Antibody variants against translation initiation factor 1A

The target is translation initiation factor 1A from Methanocorpusculum labreanum.

Target sequence: MGRIENDNQDVSDDGSIIRVKLPNKRIREQFAQAELMLGSNHIRVRCSDGVTRLGRIKGKIKKRVWIREGDILIVVPWDFQDDKCDIIYRYTTPQVDWLRAHKYL

Starting antibody Fv: VH: EVQLVQSGAEVKKPGESLKISCKGSGYTFTDDDIGWVRQMPGKGLEWMGIIFPDSSSIRYSPSFQGQVTISADKSISTAYLQWSSLKASDTAMYYCARTDDNLHVGSVYAYWGQGTLVTVSS VL: QSVLTQPPSVSGAPGQRVTISCTGSSSNGFSEVSVHWYQQLPGTAPKLLIYGNDIRPSGVPDRFSGSKSGTSASLAITGLQSEDEADYYCQSADRKLGILVFGGGTKLTVL

Computed backbone of the complex, before any changes:
Amino acid sequence: MGRIENDNQDVSDDGSIIRVKLPNKRIREQFAQAELMLGSNHIRVRCSDGVTRLGRIKGKIKKRVWIREGDILIVVPWDFQDDKCDIIYRYTTPQVDWLRAHKYL
Amino acid sequence: EVQLVQSGAEVKKPGESLKISCKGSGYTFTDDDIGWVRQMPGKGLEWMGIIFPDSSSIRYSPSFQGQVTISADKSISTAYLQWSSLKASDTAMYYCARTDDNLHVGSVYAYWGQGTLVTVSS
Amino acid sequence: QSVLTQPPSVSGAPGQRVTISCTGSSSNGFSEVSVHWYQQLPGTAPKLLIYGNDIRPSGVPDRFSGSKSGTSASLAITGLQSEDEADYYCQSADRKLGILVFGGGTKLTVL
Repeated sequence: MGRIENDNQDVSDDGSIIRVKLPNKRIREQFAQAELMLGSNHIRVRCSDGVTRLGRIKGKIKKRVWIREGDILIVVPWDFQDDKCDIIYRYTTPQVDWLRAHKYL
Repeated sequence: EVQLVQSGAEVKKPGESLKISCKGSGYTFTDDDIGWVRQMPGKGLEWMGIIFPDSSSIRYSPSFQGQVTISADKSISTAYLQWSSLKASDTAMYYCARTDDNLHVGSVYAYWGQGTLVTVSS
Repeated sequence: QSVLTQPPSVSGAPGQRVTISCTGSSSNGFSEVSVHWYQQLPGTAPKLLIYGNDIRPSGVPDRFSGSKSGTSASLAITGLQSEDEADYYCQSADRKLGILVFGGGTKLTVL
């Protein structure tokens, strides 16, 4: 089992900004924002493609991070049910600031 | 090492019940989803359905809805495929297969069990 | 049940290139979902060969490659070897039915 966690411990650019992982579009990863905590490891998320989805928090993410309303995430929509997705990553506040400054959000 | 170990071959008669198993090891059972795949003798792969062990929800192919029951016991990391009344047409190889969360593609089966041959004949 | 269409068989000589097609329906969402490929050697369980249209998992030789465009996907095998003789299946999703589906399978014969 490889790590799927954020490697934002690395500094990569023009200052003290932590290196920021981007969604891999080849496998349909995209940005999303947590809108509503639904319990039982599920969150309603607004995805960057404009679709609101039911997001499933994967066990590895649940053990390491708590997701709150407004958090910026990486999600992967389910191929056979496009109104659902898996939540695979949560950005930290400095990473979100970096994303906004570089116009990814 | 991730392994999916299936129960042994079965020889049954029409009308009998059967429950075959798929035990996962080398990972946290609820982290990944388990699918069941039928392969009739000399034929291709047919997707039967999937169980999401974290929620215990199940999705069936229409061809298998009402024909089989998919289930899991999280306490022993085991998924099951079950018939209440076998038919001769159920004679096939049955595979369980697991997704891999690290691929970030939830519809792909990275790990496969060795298969369980079920033979149903009079 | 919806089935992805593959040729029933293909053949090639050692060292040659072969391709195996996988055709789906755009009305069932094929053009918007990923295609995956599995190899099944005689008497064995299937093995993941390509995922996400064109990504090779670790341990798969680079002579295997995948591509997808519109309603068609393709598996290419270059430098064909006798051990490549197997059945090959594509797999994708059917969004109309909300299920996963396999292609009918392609038997590769190495001459």

Every structure here is modeled, and every statement about binding is a prediction from those models rather than a measurement.

Round 1 tries H:F52Y, which is predicted to weaken binding. (H: and L: mark the antibody's heavy and light chains, each numbered sequentially; target residues have no prefix.) In CDR-H2, the phenylalanine rests against W78 and F80, while the tyrosine keeps only W78, and H:R59 loses its hydrogen bond to Q81. The added hydroxyl may sit poorly against this aromatic patch.

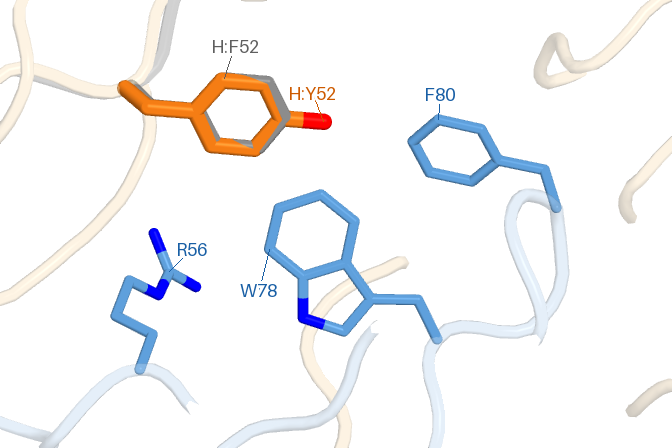
H:F52Y near R56, W78 and F80, with the old side chain gray, the new one orange and target residues blue. Dashes in these pictures mark polar contacts in a single prediction; the description keeps to bonds found in a majority of the models.

Round 2, L:I55L, leaves predicted binding about the same. Either side chain lies against R26 from CDR-L2, suggesting that its exact branching matters little. The start remains the best design so far.

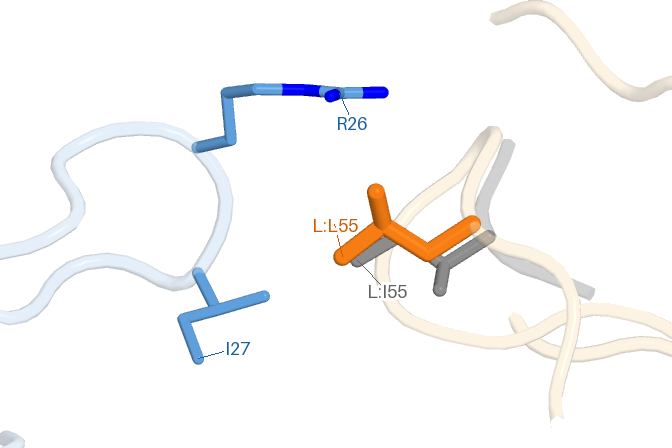
L:I55L beside R26 and I27.

Round 3 pairs H:N102D with H:G106P and is predicted to strengthen binding. The aspartate turns a hydrogen bond with K60 into a salt bridge. The proline nestles against V76 and W78, where glycine made no steady contact, and may also stiffen CDR-H3. Either could account for the gain, and both are carried forward.

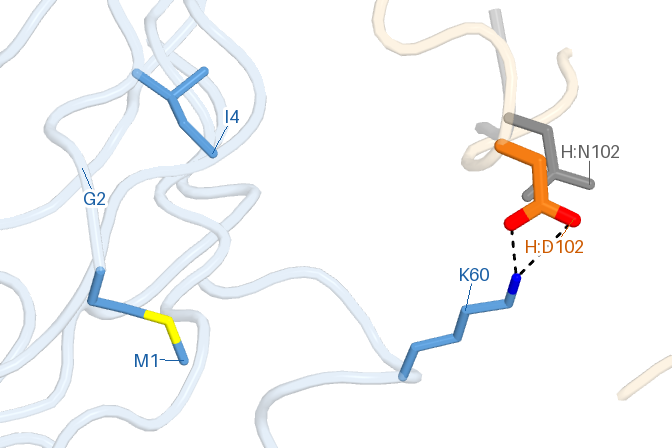
H:N102D with M1, G2, I4 and K60.

In round 4, H:H104N and L:G98P together are expected to hurt. The asparagine keeps the histidine's contacts with E29 and I88 and adds a hydrogen bond to K60, while the CDR-L3 proline sits closer to F80. Salt bridges form to K58, but the one from H:D102 to K60 disappears, possibly a poor trade.

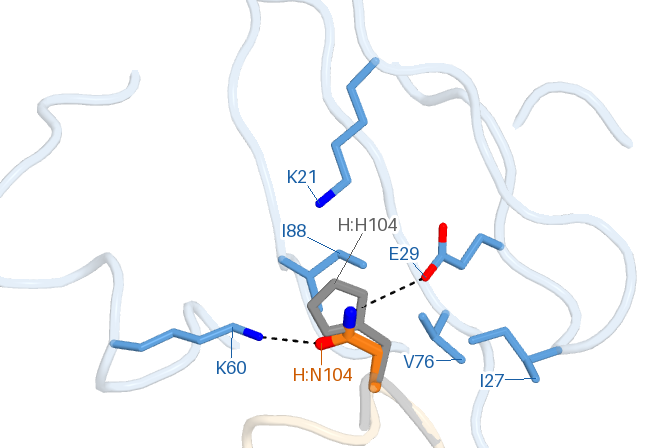
H:H104N among K21, I27, E29, K60, V76 and I88.

Round 5 combines H:H104R, L:V33H and L:D54G, for a predicted loss. The arginine pairs with E29 but brings its positive charge near K21. L:H33 adds a hydrogen bond to the D79 backbone, while L:G54 gives up the salt bridge to R26, and H:D54 loses its own to R56. Repulsion and lost charge pairs plausibly outweigh the additions.

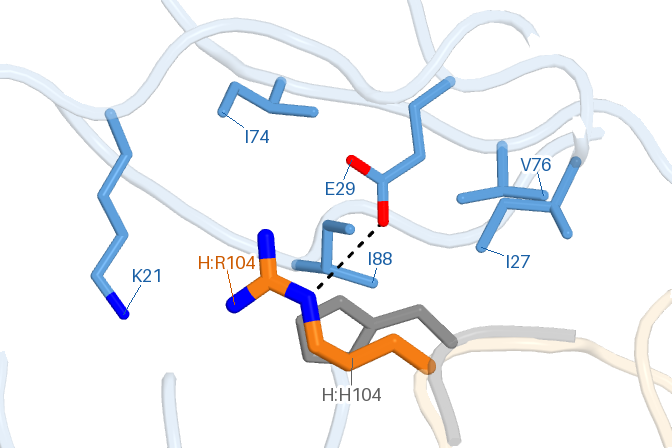
H:H104R among K21, I27, E29, I74, V76 and I88.

With H:D101Q and H:V105M, round 6 shows no real change in predicted affinity. The glutamine keeps the K58 contact and reaches K60 and the G59 backbone, and the methionine covers I27 as valine did. Neither mutation is kept.

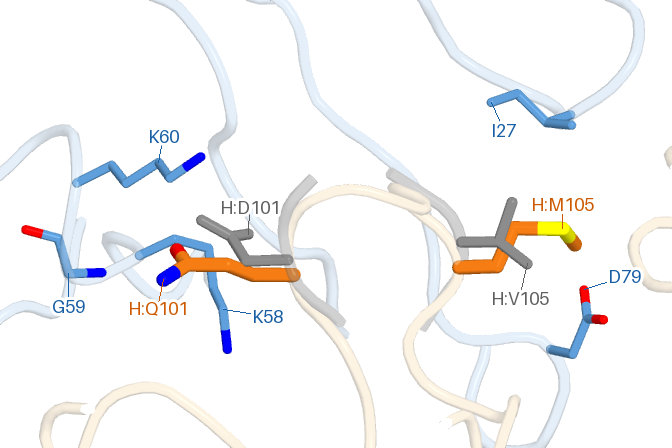
H:D101Q and H:V105M with I27, K58, G59, K60 and D79.

Round 7, H:D101E plus H:H104N, is expected to neither help nor hurt. The longer glutamate hydrogen-bonds to the backbone of G59 and K60. As in round 4, H:N104 bonds to K60 and H:D102 loses its salt bridge there, so the gains and losses may cancel. The round 3 design stays in place.

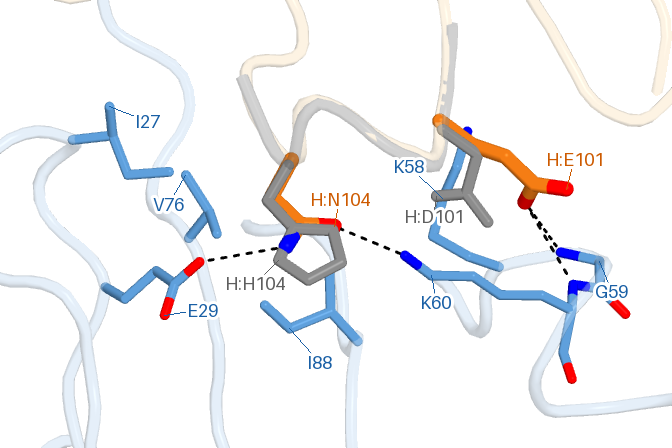
H:H104N and H:D101E with I27, E29, K58, G59, K60, V76 and I88.

Round 8 brings H:F52V, H:V105M and L:D54G, and is expected to reduce affinity. The small valine only grazes R56 and W78, giving up the ring's aromatic contacts. Methionine still meets I27, and L:G54 has a backbone hydrogen bond to R26 in place of the salt bridge. Since H:V105M appeared in a neutral pair earlier, the other two are likelier causes.

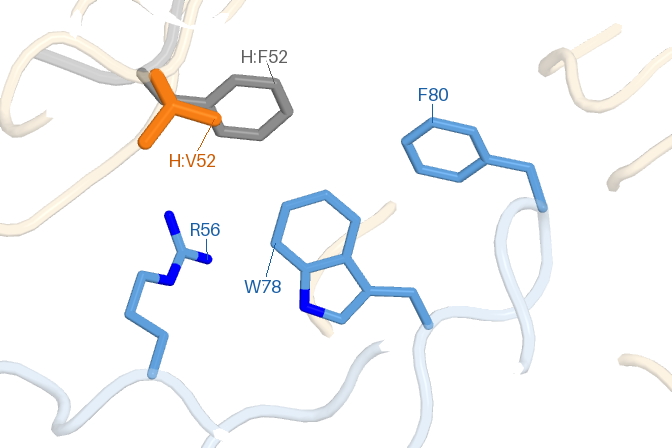
H:F52V near R56, W78 and F80.

Round 9 makes H:D101E, L:S34K and L:G98K, for a slight predicted gain. The glutamate again reaches the G59 and K60 backbone. In CDR-L1, L:K34 keeps the serine's backbone hydrogen bond to D79, stretches along I27 and R28, and bonds to the R26 backbone. L:K98 meets Q81. Longer side chains seem to cover more of the target, and all three join the best design so far.

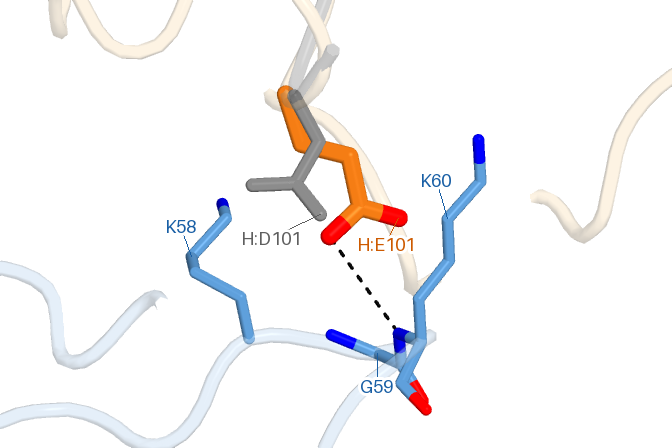
H:D101E beside K58, G59 and K60.

In round 10, H:S55D and the reversion L:K98G leave predicted binding level. The aspartate gains a contact with H42 that serine lacked, while the glycine lets go of Q81. These changes are either minor or offsetting, and neither is retained.

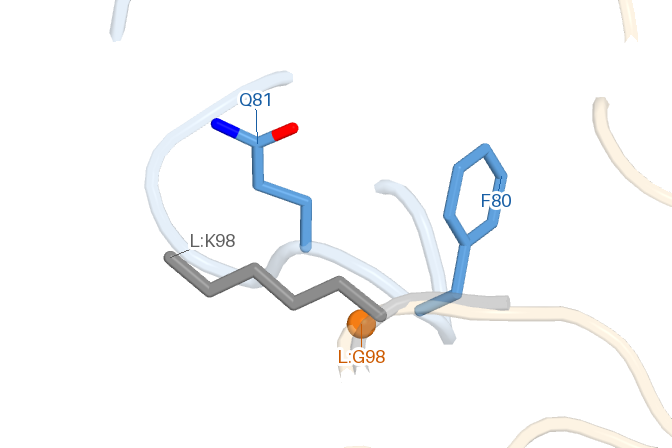
L:K98G near F80 and Q81.

Round 11 introduces H:D31E, L:G52E and L:D54E, and is predicted to weaken binding sharply. In CDR-H1, the salt bridge from H:31 moves from K63 to R64, while L:E54 still pairs with R26. L:E52 gains I27 and a salt bridge to R28 but sits near the like-charged D79. CDR-H3 also loses its salt bridge to K60 and hydrogen bond to E29, so the added bulk and charge may disturb the wider interface.

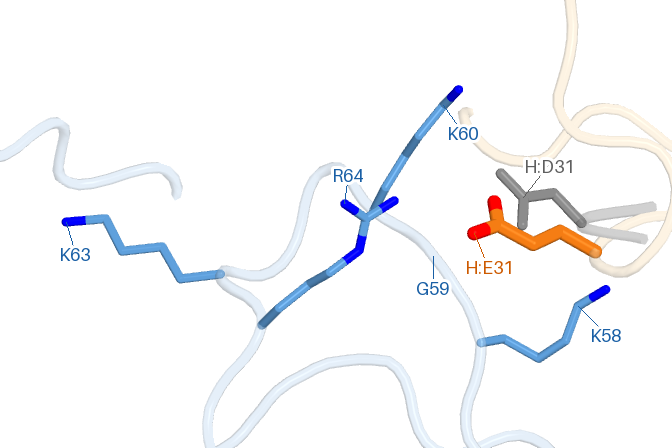
H:D31E with K58, G59, K60, K63 and R64.

Round 12, H:V108A with L:S31G, is expected to hurt. Neither position touches the target steadily before or after, so direct contacts do not explain this. H:V105 loses I27 and H:P106 loses V76, which might reflect less support for the loops.

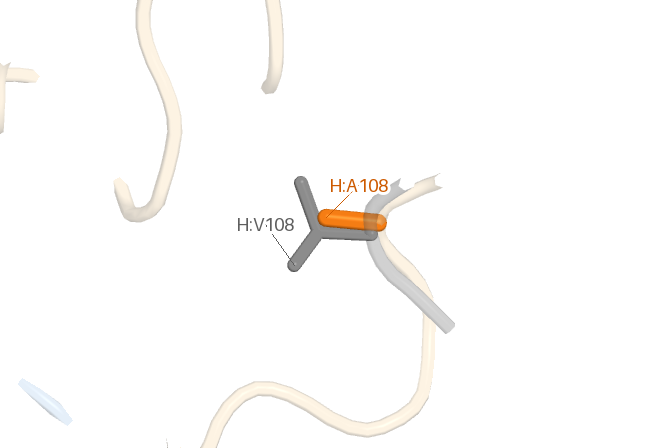
H:V108A, with no target residue close enough to draw.

Round 13 tests L:K34L alone, which is expected to enhance affinity. The leucine drops the hydrogen bond to R26 but stays against I27 and R28 and keeps the backbone bond to D79. It probably supplies the useful nonpolar surface without placing a positive charge beside two arginines. This becomes the best design so far.

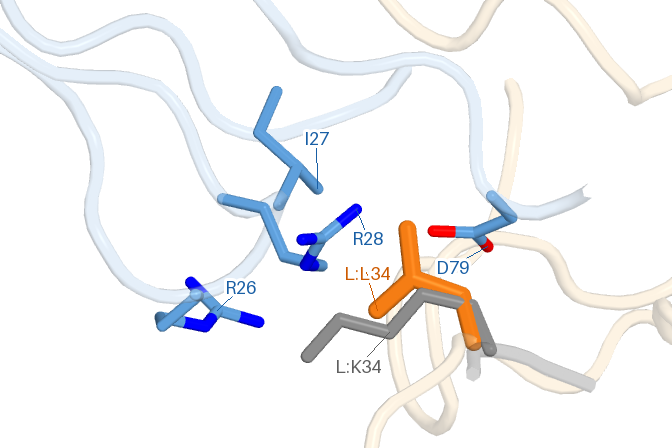
L:K34L with R26, I27, R28 and D79.

Round 14 is the reversion H:E101D, and predicted binding hardly moves. The aspartate still touches K58 but loses the backbone hydrogen bonds to G59 and K60, so those appear to add little. The glutamate stays.

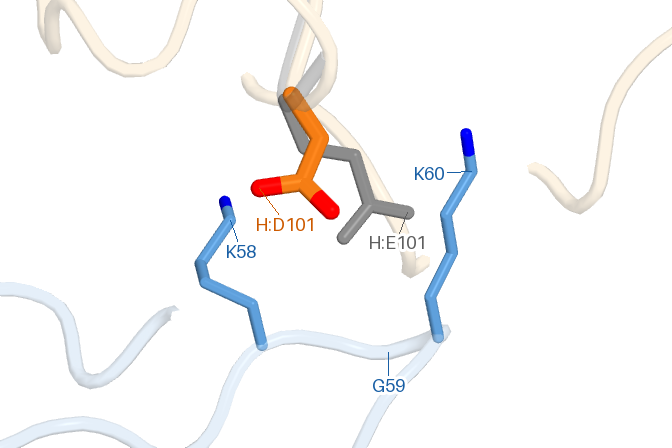
H:E101D beside K58, G59 and K60.

Round 15 tries L:E32V and L:K98P, with no predicted gain or loss. L:V32 makes a backbone hydrogen bond to R28, which the glutamate only brushed. At L:98, lysine and proline both just skim F80 in this background. The pair is not kept.

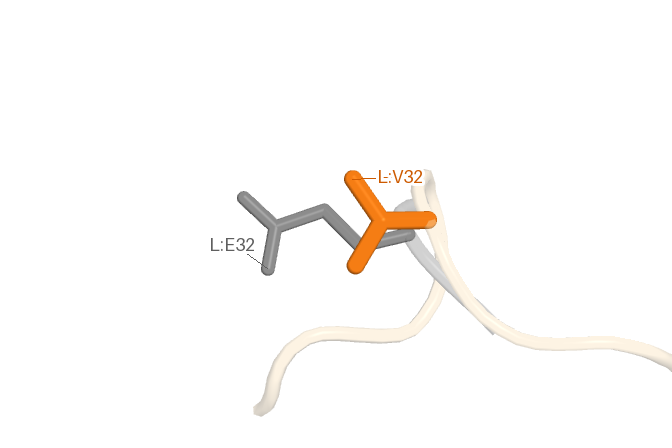
L:E32V, with no target residue near enough to show.

In round 16, L:E32L and L:K98P are likewise predicted to be neutral. The leucine stays at the fringe of R28, the proline settles onto F80, and H:T28 loses a hydrogen bond to K63. Both mutated positions look tolerant, and the round 13 design stands.

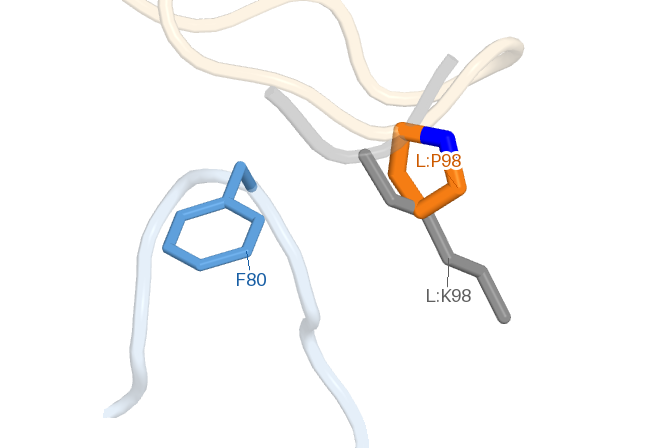
L:K98P next to F80.

Round 17 combines L:L34N, L:P57S and L:A93W, giving a large predicted loss. The polar asparagine loses the leucine's close fit to I27 and R28 and its backbone bond to D79. L:57 has no steady contact either way. L:W93 meets D79 and F80 as alanine did, but with far more bulk. Lost packing and crowding are both plausible causes, and this round cannot separate them.

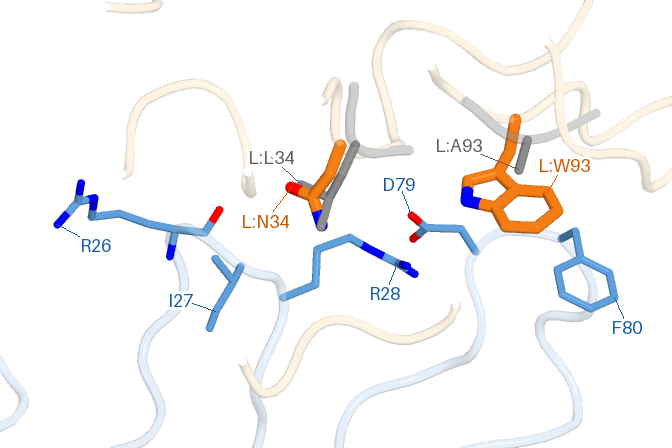
L:L34N and L:A93W with R26, I27, R28, D79 and F80.

The best design overall comes from round 13 and is predicted to bind far more strongly than the start. It carries H:D101E, H:N102D, H:G106P, L:S34L and L:G98K.

Final sequence: VH: EVQLVQSGAEVKKPGESLKISCKGSGYTFTDDDIGWVRQMPGKGLEWMGIIFPDSSSIRYSPSFQGQVTISADKSISTAYLQWSSLKASDTAMYYCARTDEDLHVPSVYAYWGQGTLVTVSS VL: QSVLTQPPSVSGAPGQRVTISCTGSSSNGFSEVLVHWYQQLPGTAPKLLIYGNDIRPSGVPDRFSGSKSGTSASLAITGLQSEDEADYYCQSADRKLKILVFGGGTKLTVL

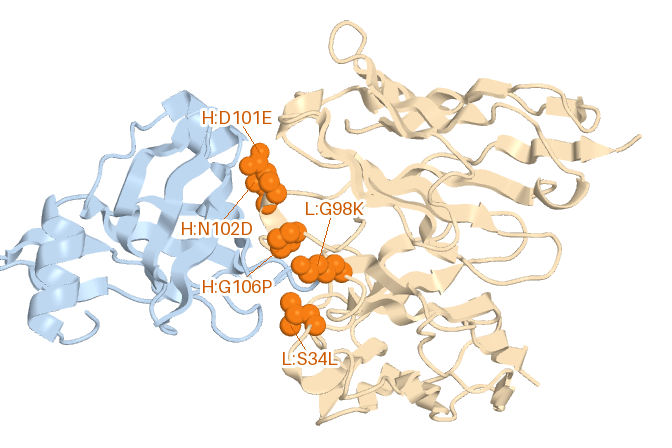
The final complex, with the target pale blue, the binder pale orange and side chains that differ from the start as orange spheres.

Against this target, the predictions favor acidic side chains facing its basic residues: H:D102 at K60, H:D33 and H:D54 at R56, H:D31 at K63, and L:D54 at R26. They also favor nonpolar contacts, with H:F52 on W78, H:P106 on V76 and W78, and H:V105 and L:L34 on I27. Leucine at L:34 is the only gain isolated by a single mutation, while H:D102 and H:P106 are supported as a pair. Histidine remains the preferred choice at H:104, between E29 and I88, whereas H:101, L:32 and L:98 appear to allow variety.

The predictions argue against tyrosine at H:52. With less certainty, because these mutations came in groups, they also disfavor shrinking H:52 or H:108, removing the acid at L:54, putting asparagine at L:34 or tryptophan at L:93, and adding like charges near K21 or D79. Extra hydrogen bonds alone are a poor guide to a predicted gain.